# Side-chain swaps in a minibinder against tubulin polymerization promoting protein family member 2

The starting design was an 89-residue minibinder that laid its strands, loops and helices against a largely helical site on tubulin polymerization promoting protein family member 2, from Theria.

Target: TMASEAQKTFRRYAVLGDSTSTGDEINNRNFSKLCQECGIMDGKTVTSEAVDTVFYKVKAKNAGTITFEQFTEAMKELGQKRFKEKNPDQALQDIYKLMEGKNPGTASLNQARRAGAVGRLTDISKYAGSH

Starting design: MSLEERVRAFIEEVFKEYGEPDVAAKIDLAEIDGVRIANAFVVPREDLDFDDPENGVLVRMFIDEDGEIDPLRLVEEDYEELHERVKAQ

The predicted pose of the binder on its target:
Amino acid sequence: TMASEAQKTFRRYAVLGDSTSTGDEINNRNFSKLCQECGIMDGKTVTSEAVDTVFYKVKAKNAGTITFEQFTEAMKELGQKRFKEKNPDQALQDIYKLMEGKNPGTASLNQARRAGAVGRLTDISKYAGSH
Amino acid sequence: MSLEERVRAFIEEVFKEYGEPDVAAKIDLAEIDGVRIANAFVVPREDLDFDDPENGVLVRMFIDEDGEIDPLRLVEEDYEELHERVKAQ
Repeated sequence: TMASEAQKTFRRYAVLGDSTSTGDEINNRNFSKLCQECGIMDGKTVTSEAVDTVFYKVKAKNAGTITFEQFTEAMKELGQKRFKEKNPDQALQDIYKLMEGKNPGTASLNQARRAGAVGRLTDISKYAGSH
Repeated sequence: MSLEERVRAFIEEVFKEYGEPDVAAKIDLAEIDGVRIANAFVVPREDLDFDDPENGVLVRMFIDEDGEIDPLRLVEEDYEELHERVKAQ
């Protein structure tokens, strides 16, 4: 089904950069990478702010990751932004279609481009997320 | 103290912990879907070039209903568009 393929994609992104991850939960960085590479983030109706906002909204207050169930809630909301005239379930199916068969790119996010200006700050998410 | 002042103080505290005690920021406060957000472009105080997107970093924070600020995230997506918006502050 499209849902089971989407969960496979979710797991492939969830394990990035974390050898201890079981793939059952995804952090904000990997969630954003998934949204970007699958084309959910289109730079117009679904921006990086929208993606981060939705992650923040569905996560538990002190959590740094979300489950696939919470991810599904997030994707319904993002789907409605992306596919405005569809109901949440239909928009979710369109999101799942975008996710089918996607594999994380080997290129990192744009982190390397920003490191040069204030190079000591390349790992700020490490400190901010570990409180 | 105003929300912007609290965000600026938080930024200065976090960057001090990274060993960069002397930064300046331009801050854009926004609300998306009822969630309060701050995006900031942070540069070294010795080089206050906010127009050069290579001179600093963009960071994003969330402000909860109690006014407490959630941890910083480096923003690399939509960078040029966000930088233009934030530097106009």

Binder strand residues I32, V35, R60 and F62 covered the target helix bearing E49, D52, T53 and Y56, with R60 forming a salt bridge to D52. Nearby, binder D78 hydrogen-bonded to target S48. Binder F15, Y18, V57 and L74 gathered around a hydrophobic patch at target L121 and I124.

All structures and binding changes were computed, not measured. Each mutant was built on, and compared with, the best design so far, called the incumbent.

## I32F+E76P

I32F+E76P was predicted to be a probably neutral change and was not kept. F32 retained the isoleucine's contacts with target E49 and T53 and added A50. P76 touched target L109 but gave up a hydrogen bond to the N110 backbone, so a gain and a loss may have cancelled.

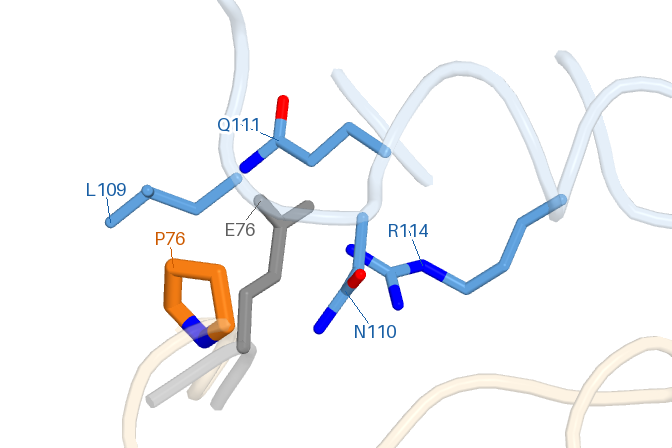
E76P beside target L109, N110, Q111 and R114, with the old side chain gray, the new one orange and target residues blue. In every panel, a dashed line is a polar contact in that particular model; some don't hold up in repeat predictions, and the text doesn't count them.

## I37Q+Y79Q

In silico, the affinity of I37Q+Y79Q was on par with the incumbent, which stayed. I37 had only grazed target E49 and T53, whereas the glutamine amide hydrogen-bonded to both. Q79 lost the tyrosine's packing against target R114, possibly offsetting those bonds.

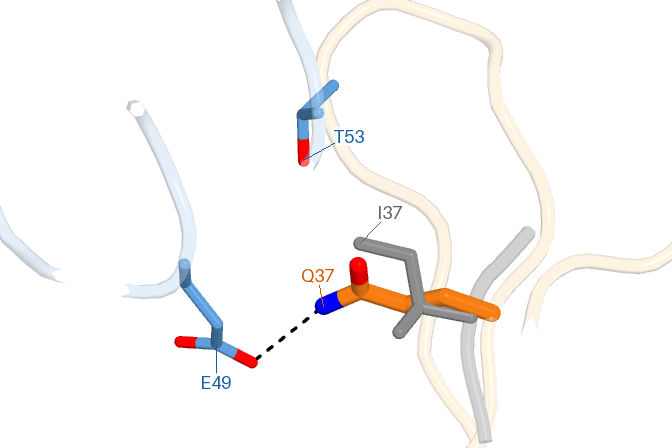
I37Q with target E49 and T53.

## R60M+L72K

With R60M+L72K, predicted binding went down sharply, and the pair was dropped. R60 had bonded to target S48 and D52, and L72 had rested on target I124. The mutant could not be placed reliably, so its contacts were unknown. Methionine cannot form a salt bridge and lysine brings charge to a hydrophobic contact, so either could have hurt.

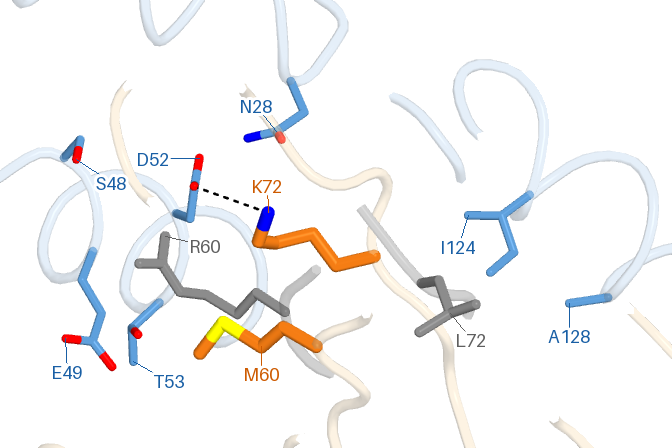
R60M+L72K with target residues including S48, E49, D52 and I124.

## A30Y+I32F

Applied to this binder, A30Y+I32F was predicted to benefit binding, and it became the incumbent. A30 had made no stable contact, but the longer tyrosine lay against target E49 and hydrogen-bonded to it. F32 again added target A50. Hydrogen bonds from binder N39 to target E49 and from binder R60 to target S48 disappeared. The earlier tie involving I32F pointed toward Y30 as the source of the gain, although neither swap was tested alone.

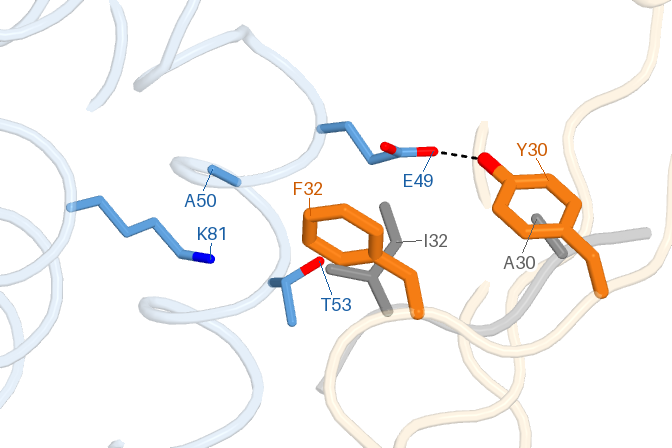
A30Y+I32F with target E49, A50, T53 and K81.

## F62N+P71T

The predicted outcome for F62N+P71T was a loss of affinity, and neither swap was kept. F62 had spanned target D52, T53 and Y56, while the small, polar asparagine reached only Y56. T71 kept the proline's contact with target A128 and added K59. Thinner coverage of the helix was a plausible cause, along with a hydrogen bond lost between binder D78 and the target S48 backbone.

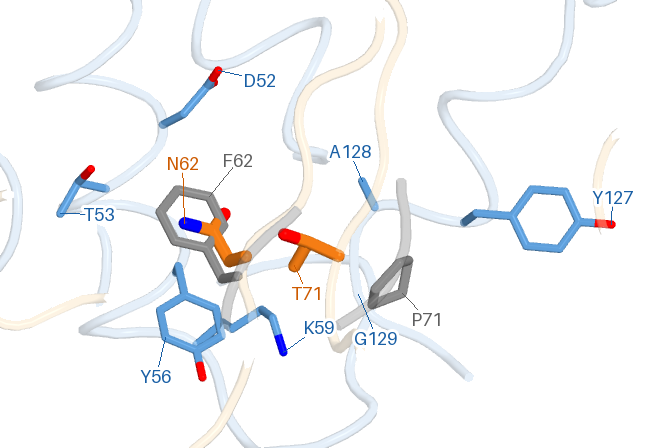
F62N+P71T with target residues including D52, T53, Y56, K59 and A128.

## R60S+L72F

Against R60S+L72F, the incumbent held a large advantage in modelled binding. Serine, short and uncharged, lost the arginine's packing on target E49 and its salt bridge to D52, and F72 lost the leucine's contact with target I124. The binder shifted, and its R73 let go of target N28, S32 and D52. This was consistent with R60 acting as an anchor, but position 72 had again changed with it.

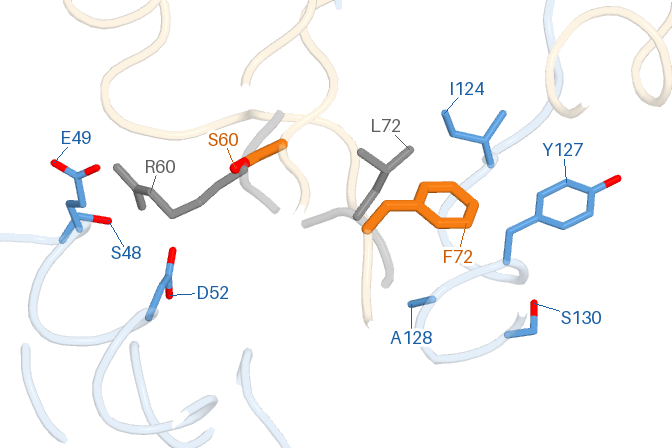
R60S+L72F with target residues including E49, D52, I124 and Y127.

## F10K+Y18F

F10K+Y18F was probably neutral by prediction and was set aside. Neither F10 nor K10 held a stable contact. Y18 had lain against target R120, L121, I124 and Y127, and F18 maintained none of these. A new salt bridge from binder E76 to target R114 may have compensated.

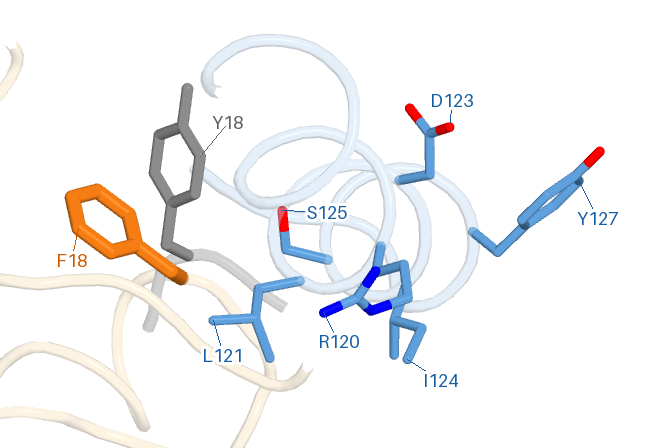
Y18F with target residues including R120, L121, I124 and Y127.

## L72P+E77G

The computed affinity of L72P+E77G improved over the incumbent, and both swaps were carried forward. P72 gave up the leucine's packing on target I124 and only brushed A128. Binder G77 lost the glutamate's contact with target M41 but kept its backbone hydrogen bond to S48. Binder R73 also lost its bonds to target S32 and D52, so the contacts did not explain the gain. Rigid proline and flexible glycine may have suited the loop's bound shape.

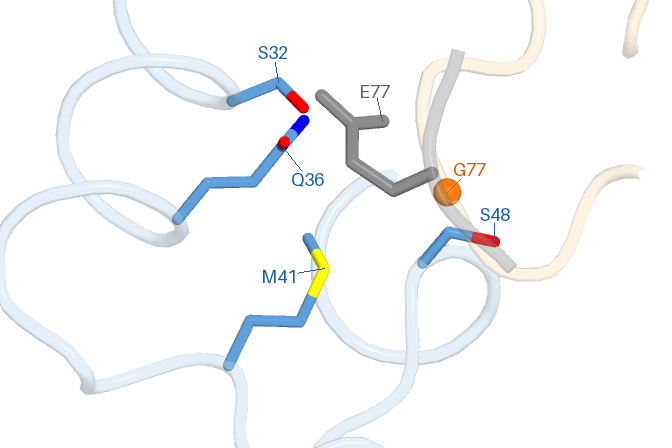
E77G with target S32, Q36, M41 and S48.

## V75Q+E76H

Predicted binding went down with V75Q+E76H, which was rejected. Q75 formed a hydrogen bond to target D52, where valine had made only glancing contacts with S48 and Q111. However, H76 lost the glutamate's packing on target S32 and its backbone hydrogen bonds to Q36 and N110, which may have outweighed the new bond.

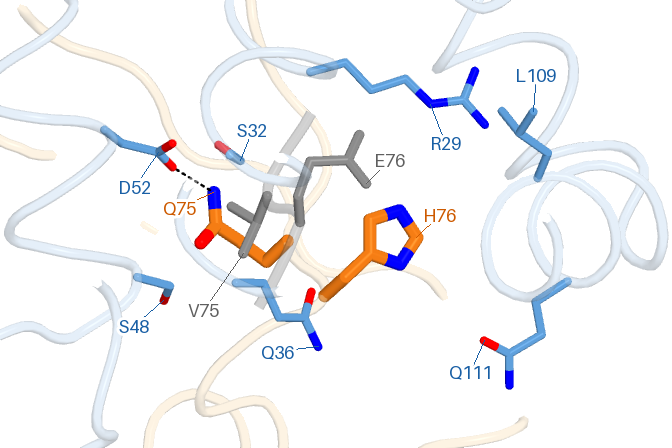
V75Q+E76H with target residues including S32, Q36, S48 and D52.

## Y18F+Y79F

Y18F+Y79F was predicted to be neutral for binding and was not adopted. Each swap removed a hydroxyl. F18 stayed on target I124 and Y127 and added L121, while F79 lost both the hydrogen bond and the packing with target R114. Neither hydroxyl appeared essential.

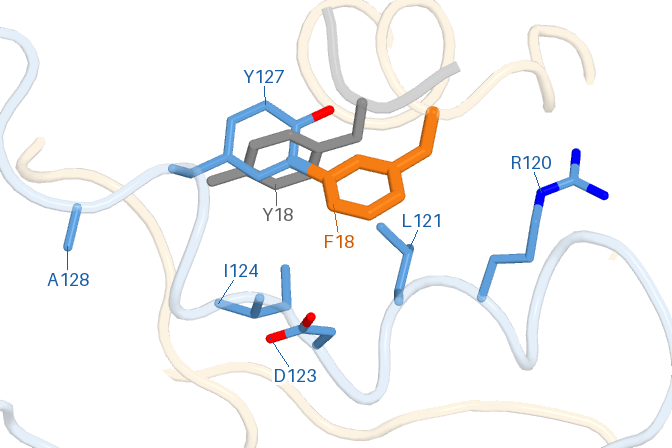
Y18F with target residues including L121, I124, Y127 and A128.

## L74I+D78L

For L74I+D78L, the prediction was a large loss of affinity, and the incumbent stood. L74 had sat against target I124 and S125, whereas isoleucine, branched nearer the backbone, only skimmed L121 and T122. Nonpolar L78 lost the aspartate's hydrogen bonds to target S48. The binder moved, and its G77 also lost its bond to target S48, suggesting that the loop had loosened from both parts of the site.

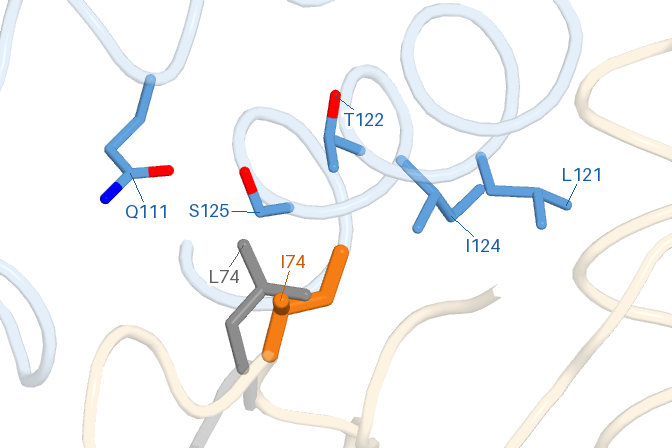
L74I with target Q111, L121, T122, I124 and S125.

## D33Q+G56W

Between D33Q+G56W and the incumbent, the predicted advantage went to the incumbent. Binder D33 had sat near the like-charged target E77, but had also formed a salt bridge to target K81 and a backbone hydrogen bond to K57. Neutral Q33 kept neither bond, perhaps losing more than it gained by easing repulsion. G56 had been at the edge of target R114 and L121, and the bulky tryptophan found no lasting contact.

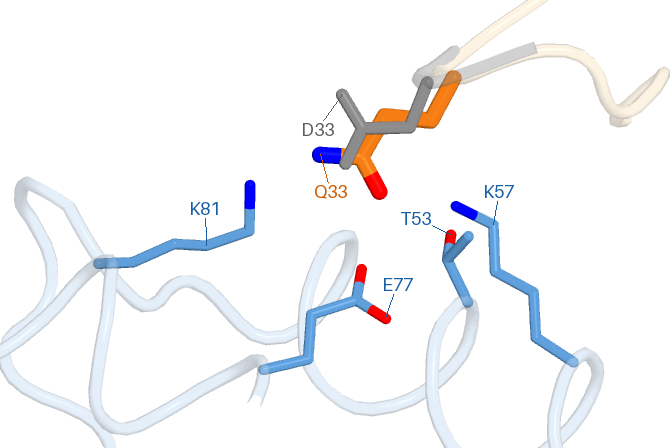
D33Q with target T53, K57, E77 and K81.

## E46R+I63V

E46R+I63V was modelled as a probably neutral change and was not retained. R46 reached the backbone of target R120 with a hydrogen bond that glutamate had not made. V63, like I63, scarcely met target Y56. The added bond brought no evident benefit in this pair.

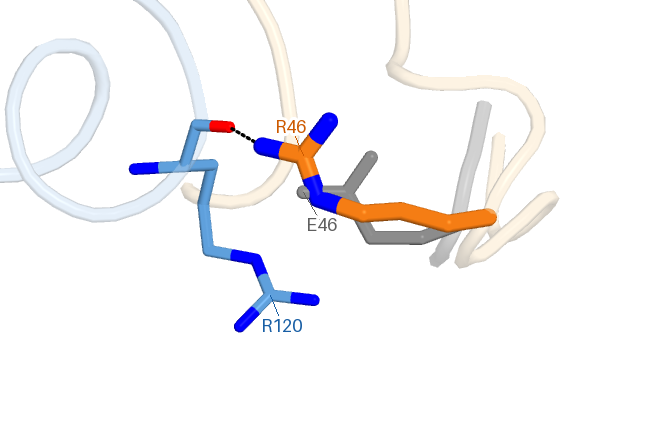
E46R with target R120.

## V42I+R60Q

In silico, the affinity of V42I+R60Q declined steeply, and the mutant was discarded. No dependable bound arrangement emerged. V42 had hardly engaged target L121, whereas R60 had paired with target D52, a salt bridge that glutamine cannot make. Binder position 72 was unchanged this time, which strengthened the inference that the arginine mattered.

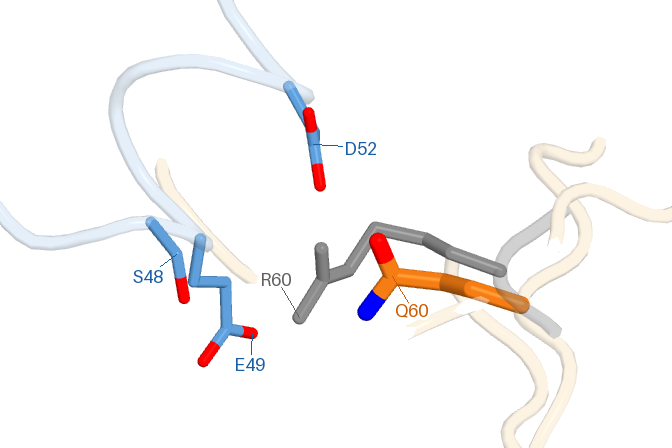
R60Q with target S48, E49 and D52.

## E54Y+D78H

Predicted binding stayed put with E54Y+D78H, so the incumbent remained. The binder shifted, and Y54 lost the glutamate's salt bridge to target R114. H78 preserved the aspartate's hydrogen bonds to target S48 and added packing on T47. Set beside D78L, this suggested that hydrogen bonding mattered more than negative charge at this position.

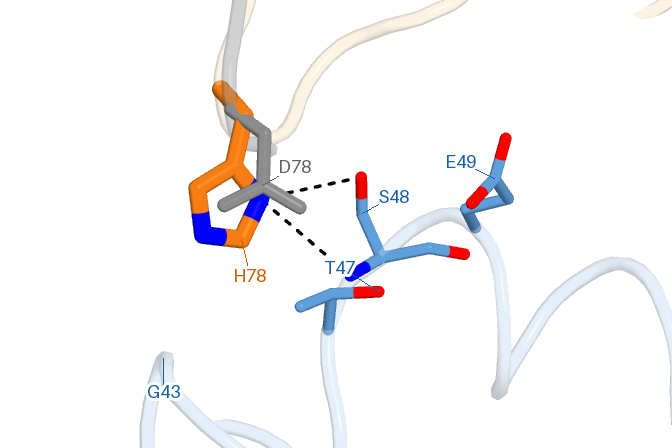
D78H with target G43, T47, S48 and E49.

## Y18F+V57I

On this binder, Y18F+V57I was expected to be neutral, and it was not carried forward. F18 matched the tyrosine's contacts with target I124 and Y127, and I57 rested on target L121 as valine had. The hydrophobic patch seemed to accept these close substitutes.

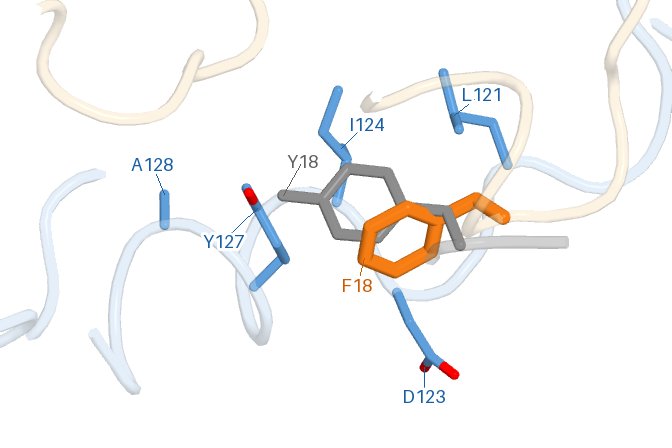
Y18F with target L121, D123, I124, Y127 and A128.

## E20G+Y30A

The computed outcome for E20G+Y30A was a loss of affinity, and the pair was dropped. G20 lost the glutamate's salt bridge to target R120 and its packing on R120 and L121. Returning binder position 30 to alanine removed the hydrogen bond to target E49. The result fitted a useful role for Y30 but could not separate the two losses.

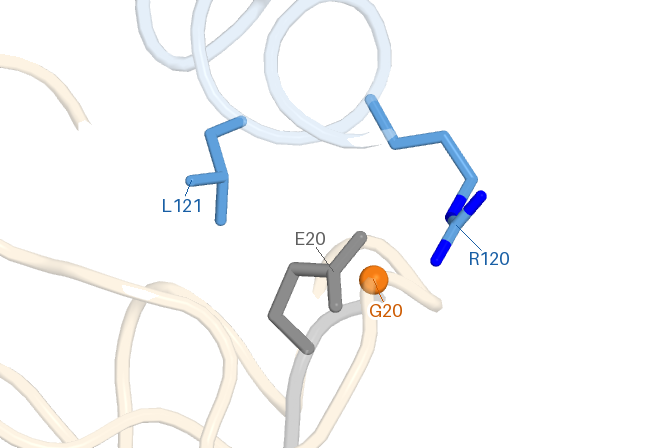
E20G with target R120 and L121.

## V23I+P72W

Compared with V23I+P72W, the incumbent had the advantage in predicted binding and was retained. I23, like valine, made only marginal contact with target L121. W72 spread over target I124, Y127 and A128, where proline had just brushed A128, while binder D70 lost its packing on target Y56. The added packing did not account for the decline, which may have reflected a change in loop shape.

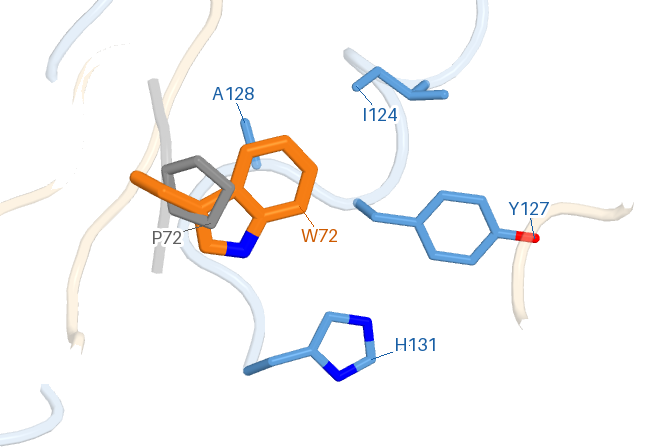
P72W with target I124, Y127, A128 and H131.

## The final design

The best design carried A30Y+I32F+L72P+E77G. It was predicted to bind far better than the start, and its interface was modelled with confidence.

Final design: MSLEERVRAFIEEVFKEYGEPDVAAKIDLYEFDGVRIANAFVVPREDLDFDDPENGVLVRMFIDEDGEIDPPRLVEGDYEELHERVKAQ

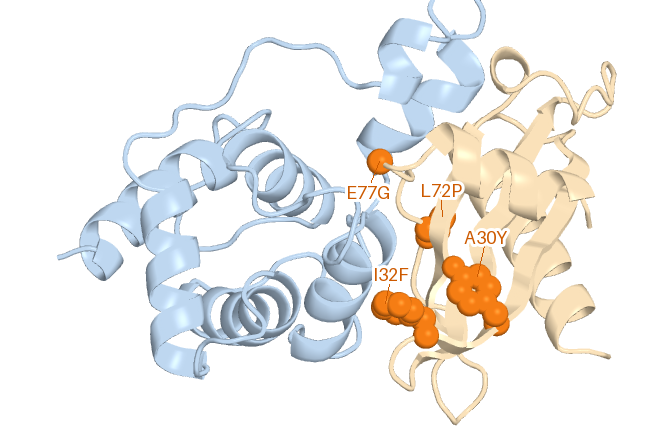
The final complex, with the target pale blue, the binder pale orange and side chains that differ from the start as orange spheres.

## What the target wants from a binder

Because swaps came in pairs, preferences at single positions were inferences. Along the target helix from E49 to Y56, the predictions favored arginine at binder position 60, paired with target D52, and aromatic side chains at binder positions 30, 32 and 62, with Y30 hydrogen-bonding to target E49. Around target L121 and I124, the favored design kept nonpolar binder residues at 15, 57 and 74, and either tyrosine or phenylalanine served at 18.

In the binder's loops, the predictions favored P72 together with G77, a side chain at 78 able to hydrogen-bond to target S48, and acidic residues at 20 and 33 facing target R120 and K81. They weighed most heavily against mutants that replaced R60 or combined L74I with D78L. They also disfavored mutants with a small polar residue at 62, tryptophan at 56 or 72, or V75Q+E76H, even where new contacts appeared.